The target is the Peptidase M15A C-terminal domain-containing protein from a Desulfobacterales bacterium.

Target sequence: MIKFKDDLIRHEFYRLDKRLMAVIYLIGGFARQEFKKDITITCAYRGDSGTHKDWRAVDMRTRNLSSEEGDKLVAFVNDHIDYGDGKHFVIKDERLPGSSQNWTAPHIHVQVPPRDEVKLRA

Starting minibinder: QDVEQKILEARDQLKDNPKEALEKLSKIAEDYNSDLALIYKLARKINAKKAIKYFLNAAYDMLAQQGDPKFDSLLRAIRRALDRQ

A model of the two together, with the target as the first chain:
Amino acid sequence: MIKFKDDLIRHEFYRLDKRLMAVIYLIGGFARQEFKKDITITCAYRGDSGTHKDWRAVDMRTRNLSSEEGDKLVAFVNDHIDYGDGKHFVIKDERLPGSSQNWTAPHIHVQVPPRDEVKLRA
Amino acid sequence: QDVEQKILEARDQLKDNPKEALEKLSKIAEDYNSDLALIYKLARKINAKKAIKYFLNAAYDMLAQQGDPKFDSLLRAIRRALDRQ
Repeated sequence: MIKFKDDLIRHEFYRLDKRLMAVIYLIGGFARQEFKKDITITCAYRGDSGTHKDWRAVDMRTRNLSSEEGDKLVAFVNDHIDYGDGKHFVIKDERLPGSSQNWTAPHIHVQVPPRDEVKLRA
Repeated sequence: QDVEQKILEARDQLKDNPKEALEKLSKIAEDYNSDLALIYKLARKINAKKAIKYFLNAAYDMLAQQGDPKFDSLLRAIRRALDRQ
């Protein structure tokens, strides 16, 4: 099940790019089926990130996942859903310190490409 | 009502004909919510037995979060399908 850190993030979630919402629900379905665990969204909109600012990314909490479960989740998404620009991945694994410029805690970043320019492929 | 019957038919096909079951659920999704159809399109390249379970869990979560009682019988049918595995 998809959970939200707080009510603000819950409200922001419904403003996200619909392709991203579909990816997020599919991740929730995968985690529920394979791990019996929920996925918590900890960030949706953020003005200091191009993808989050454009409603095309979220961050997911990973503290409730084992290292192996996190690896399986990342592989599941990136092996089956192509970002489409030959450069980026749908999931960026940001569980380690320094894995992103604004890193403050272990998380997984989920993103979709800009509309009309790049085709998200499954 | 008719939708519930179609979900129960798809459930009954899960064991023996999972791709056909997934196609039935996709058609139901198009009638209810275009976001369900998108979830199906993303899921369908996966192993069909696993994809159905991922899709059913995703659909349950998305519809339940809307809080609309018109989905109650559909939600019960989805839960029954997941419980049979």

Every structure and every change in binding you will meet here is computed, and none has been confirmed by measurement.

We begin with two mutations in the binder, R11M in helix 1 and A48N in a loop, where neither original residue keeps a steady contact with the target. Due to this pair, the predicted interaction is reinforced, and the mutant becomes our incumbent, the best design so far. The new residues make no steady contact either, but binder I46 now rests on target L26, binder K50 forms a salt bridge with target E34, and binder Q65 leans on target Y25. The effect looks indirect, and we cannot credit either mutation alone.

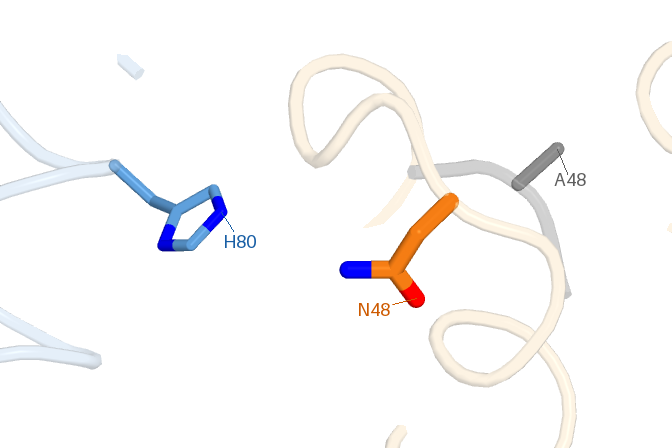
A48N near target H80, with the old binder laid onto the new pose, the old side chain gray, the new one orange and the target blue. In every panel, a dashed line is a polar contact in that particular model; some don't hold up in repeat predictions, and the text doesn't count them.

Next is A51H, in helix 4, where the alanine has no lasting target contact. Applied to the incumbent, it is predicted to disfavor binding. The histidine only grazes target F76 and H80, while binder L42 picks up target L120. Perhaps a bulky, polar ring costs more to accommodate than such light contact repays.

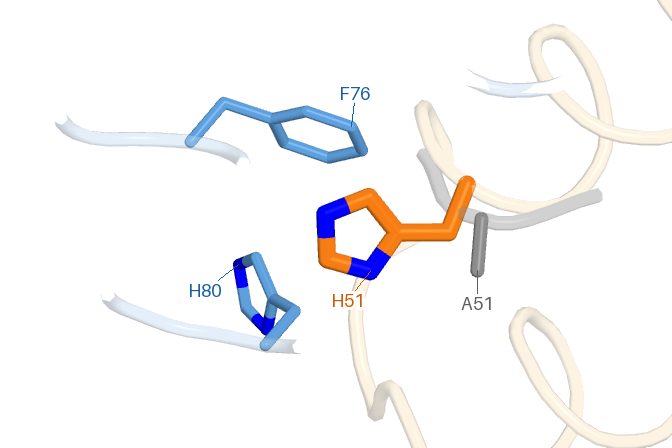
A51H with target F76 and H80.

Further along helix 4, binder A58 lies against target Y25. For the mutant A58T, the predicted classification is strongly affinity-reducing. The threonine keeps that contact and hydrogen-bonds to the backbone of target Y25 and G29, but the pose shifts. Binder L42 loses target V23 and I81, and binder K45 loses target A122. The likely trouble is a branched side chain where the surfaces leave room for only a methyl group.

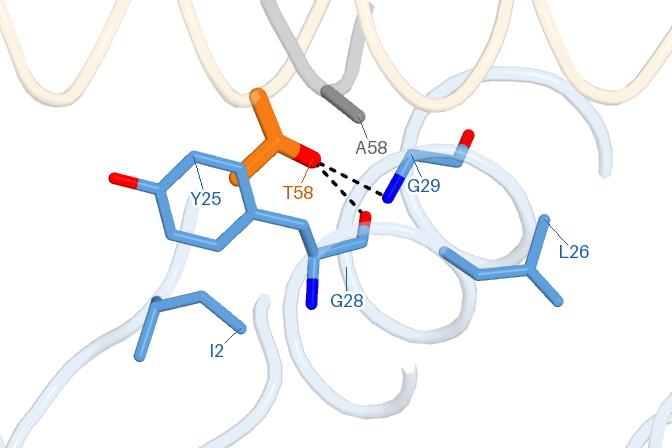
A58T with target I2, Y25, L26, G28 and G29.

Now take A43G in helix 3, where the alanine just brushes target L26. Due to this mutation, the modelled interaction is undermined. Glycine makes no steady contact, and the incumbent loses the packing of its I46 on target L26 and its Q65 on target Y25. Glycine tends to loosen helices, which may unsettle the neighboring contacts.

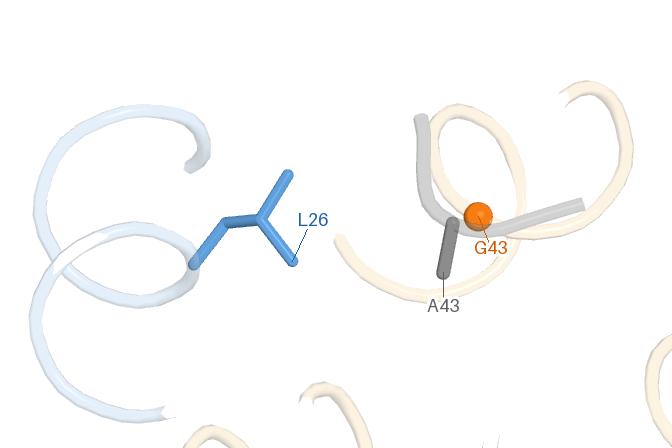
A43G with target L26.

Y54L changes a helix 4 tyrosine that lies across target F30, Q33, E34 and F76 and hydrogen-bonds to E34. Applied to the incumbent, it is expected to disfavor binding heavily. No reliable pose emerges, so we have no new contacts to read. Presumably leucine can replace neither the broad aromatic face nor the hydroxyl that lets tyrosine serve both greasy and polar partners.

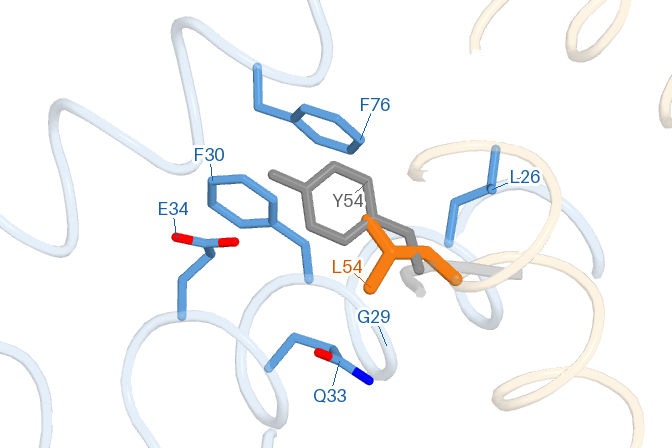
Y54L with target L26, G29, F30, Q33, E34 and F76.

We move to helix 5 for A81V, at a position with no steady hold on the target. The computed classification is affinity-enhancing, so this mutant takes over as incumbent. The valine also stays clear of the target, although binder D35 now packs against target K18. A change in the binder's internal packing is conceivable, but the contacts do not really explain the gain.

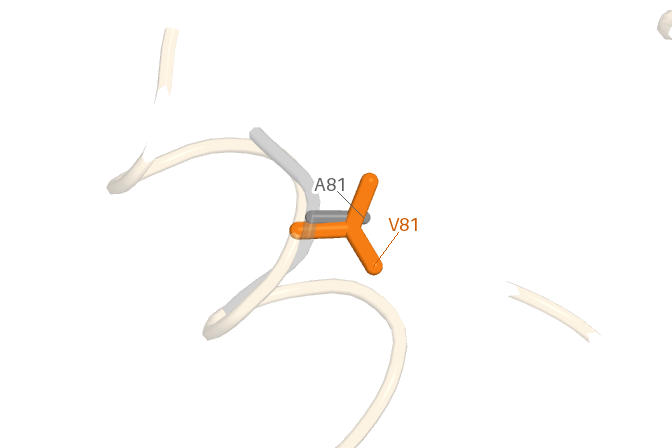
A81V, with no target residue close enough to be drawn.

A43L and K45R come together in helix 3, where the alanine lightly touches target L26 and the lysine lightly touches target H80. Due to these mutations, the predicted interaction is badly undermined. The leucine finds no steady partner, while the arginine hydrogen-bonds to the backbone of target D82 and lies on Y83. The pose moves, and binder L42 leaves target A22, V23 and L26 for R19. Giving up that hydrophobic seat is probably costly, though we cannot say which mutation is responsible.

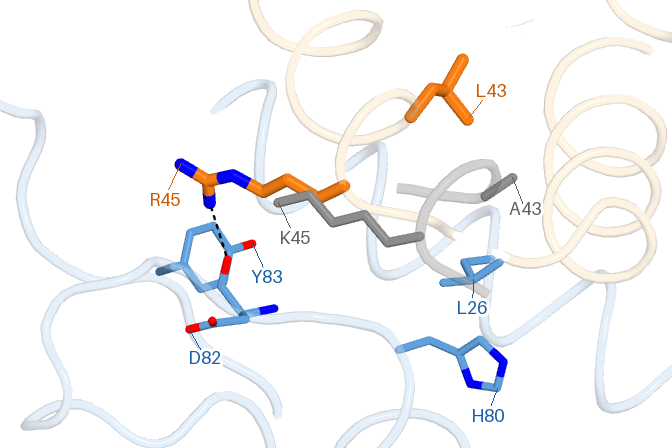
K45R and A43L with target L26, H80, D82 and Y83.

Let us look at that seat directly with L42T, which replaces the helix 3 leucine nestled among target A22, V23, L26 and I81. Applied to the incumbent, it disfavors binding in the prediction. Of those partners, threonine retains only L26, and a new hydrogen bond from binder K45 to the backbone of target D82 does not rescue it. A shorter, more polar side chain apparently leaves this greasy patch underfilled.

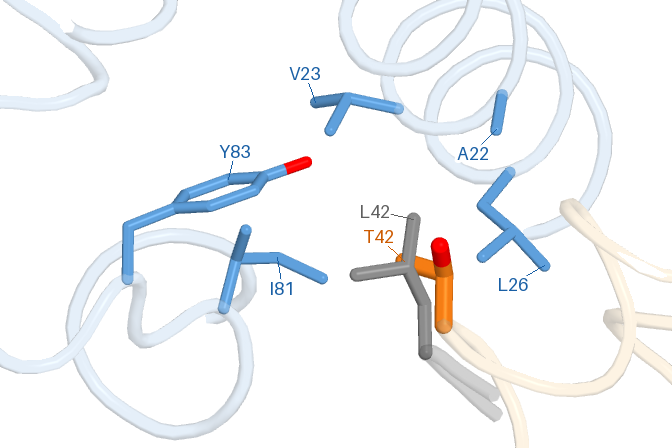
L42T with target A22, V23, L26, I81 and Y83.

Staying in helix 3, we pair D35E with I39L. The aspartate forms a salt bridge with target K18, and the isoleucine sits on target A22 and Y25. This mutant is classified as affinity-reducing by the computation. Glutamate still touches K18 but loses the salt bridge, and leucine moves over to target L26. Binder D61 and Q65 also trade their hydrogen bonds to target I2 and Y14 for other contacts. Even conservative swaps seem to disturb the fit, though their effects cannot be separated here.

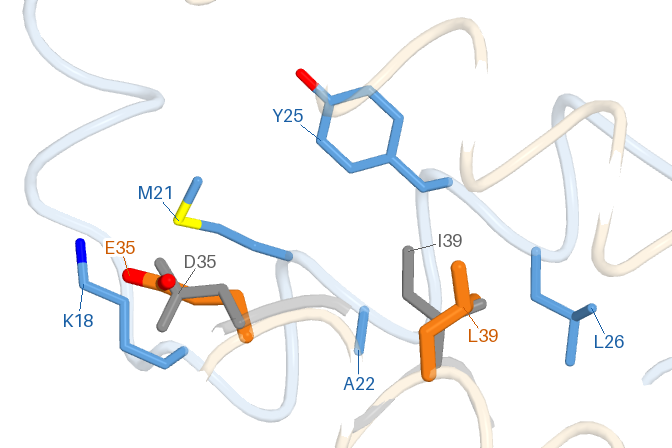
I39L and D35E with target K18, M21, A22, Y25 and L26.

We return to A51H, now on the incumbent carrying V81, whose A51 still has no steady target contact. Due to this mutation, the modelled interaction is severely undermined. This time the histidine settles against target F76, but binder L42 loses target L26 and binder Q65 loses its hydrogen bond to target Y14. Both histidine mutants suggest that a ring here disturbs more than it adds.

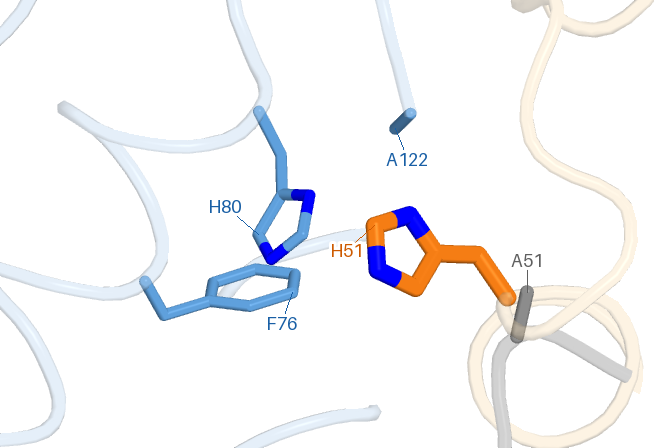
A51H with target F76, H80 and A122.

With A43I, we revisit the binder alanine that skims target L26. Applied to the incumbent, it is predicted to disfavor binding sharply. The complex has no trustworthy pose, so any reason is tentative. Isoleucine is bulkier and less comfortable in a helix than alanine. Taken with the glycine and leucine mutants, this suggests a position that needs something both small and helix-friendly.

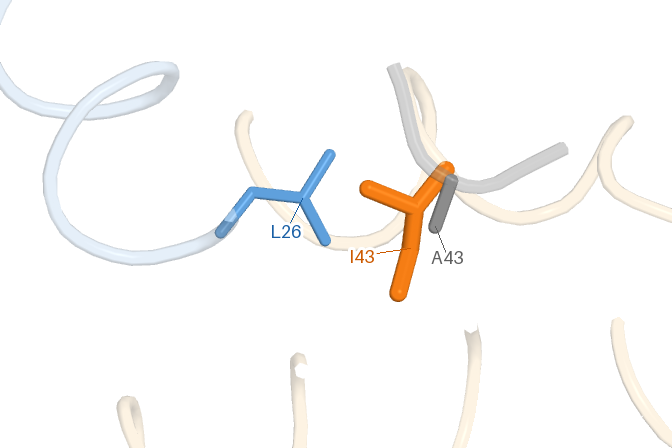
A43I with target L26, the mutant laid onto the earlier design's pose.

Next comes L38F in helix 3, where the leucine rests against target K18. Its predicted classification is strongly affinity-reducing. The phenylalanine lies on target R19, A22 and L120 instead. The ring may be the wrong shape to cover the hydrocarbon stem of K18, but the contacts alone do not account for so large a drop.

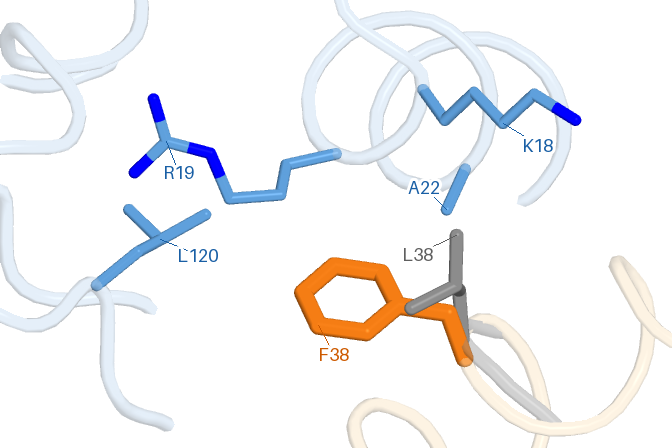
L38F with target K18, R19, A22 and L120.

L38A shrinks that same leucine, the one lying on target K18. Due to this mutation, the computed interaction is greatly undermined. Alanine hardly reaches target A22, and binder D35 also stops packing against K18. Both the larger and the smaller replacement give up K18, so leucine seems to have the right size and shape for it.

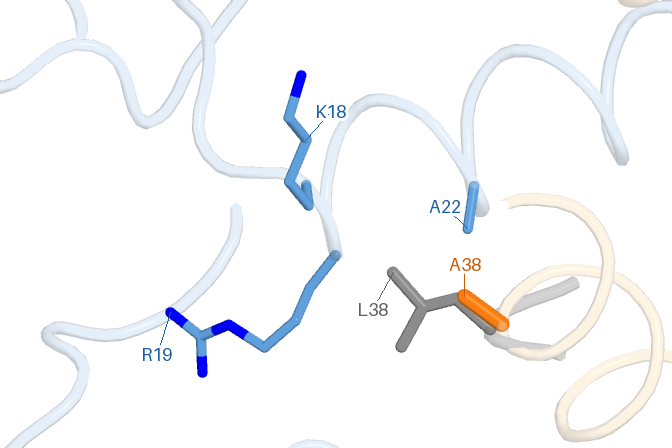
L38A with target K18, R19 and A22.

Back in helix 4, K53L replaces a lysine that leans on target Q33. Applied to the incumbent, it is predicted to favor binding, and we carry it forward. Leucine keeps the Q33 contact, while binder Q65 gives up a hydrogen bond to target Y25. No new contact explains the gain. Possibly leucine offers similar hydrocarbon packing with less flexibility and without a charge near target R32.

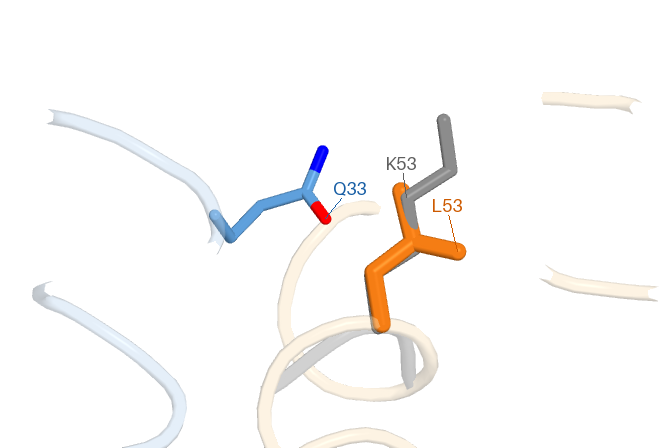
K53L with target Q33.

On this new incumbent we try A58T again, with the alanine still against target Y25. The mutant's expected classification is strongly affinity-reducing. Threonine packs on Y25 and hydrogen-bonds to its backbone, and binder D61 gains a salt bridge with target R32. But D61 loses its bond to the backbone of target I2, and binder D35 and K50 lose their packing on target K18 and E34. Crowding at this close approach again seems to outweigh a new hydrogen bond.

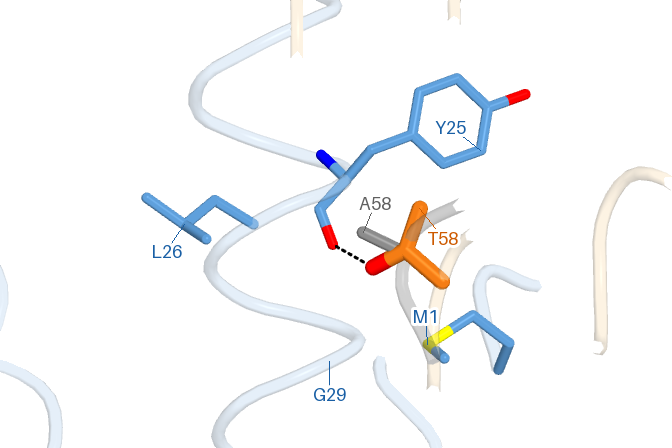
A58T with target M1, Y25, L26 and G29.

Now we combine K45G with A58T, where the binder's lysine rests on target A122 and its alanine on target Y25. Due to the pair, the predicted interaction is deeply undermined. Glycine scarcely meets A122, threonine bonds to the backbone of target Y25 and G29, and the pose shifts. Binder L42, I46 and K50 lose their packing on target V23, F76 and E34, respectively. A58T alone does comparable harm, so we learn little about the glycine.

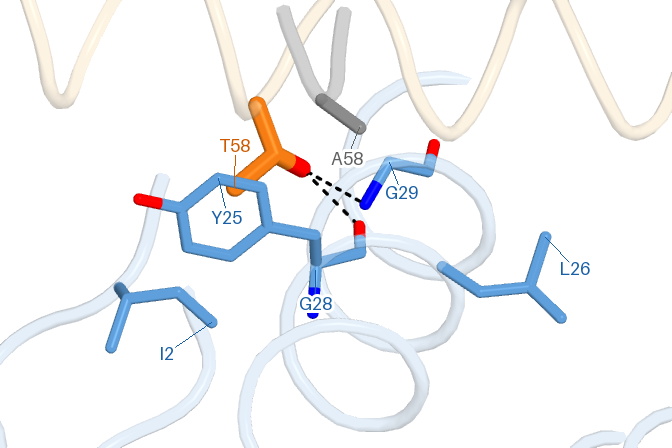
A58T with target I2, Y25, L26, G28 and G29.

The best design overall carries R11M, A48N, K53L and A81V. It has a confidently modelled interface and is predicted to bind far better than the start, although only L53 among its new residues steadily touches the target.

Final minibinder: QDVEQKILEAMDQLKDNPKEALEKLSKIAEDYNSDLALIYKLARKINNKKAILYFLNAAYDMLAQQGDPKFDSLLRAIRRVLDRQ

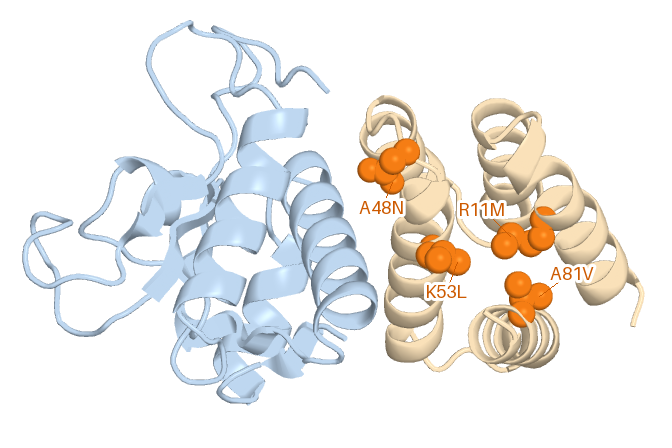
The whole final complex, with the target pale blue, the binder pale orange and the side chains that differ from the start as orange spheres.

So what does this target want? The predictions favor a binder whose helices 3 and 4 cover the hydrophobic surface around target A22, Y25, L26 and F30. In helix 3, they favor leucine at 38 against target K18 and leucine at 42 on target A22, V23, L26 and I81, with binder I39 and I46 extending the packing. In helix 4, they favor tyrosine at 54, spanning target F30 and F76 while bonding to E34, and leucine over lysine at 53.

Around that core, the best model keeps salt bridges from binder D35 to target K18 and from binder K50 to target E34. Binder N57, D61 and Q65 add hydrogen bonds to target Q33, the I2 backbone and Y14, though none of these polar residues is tested alone.

The predictions also favor keeping alanine at binder positions 43, 51 and 58. They argue against adding bulk there, against glycine at 43, against shrinking L38, L42 or Y54, and against a ring at 38. Above all, they disfavor gaining one local contact at the expense of the fit across the whole interface.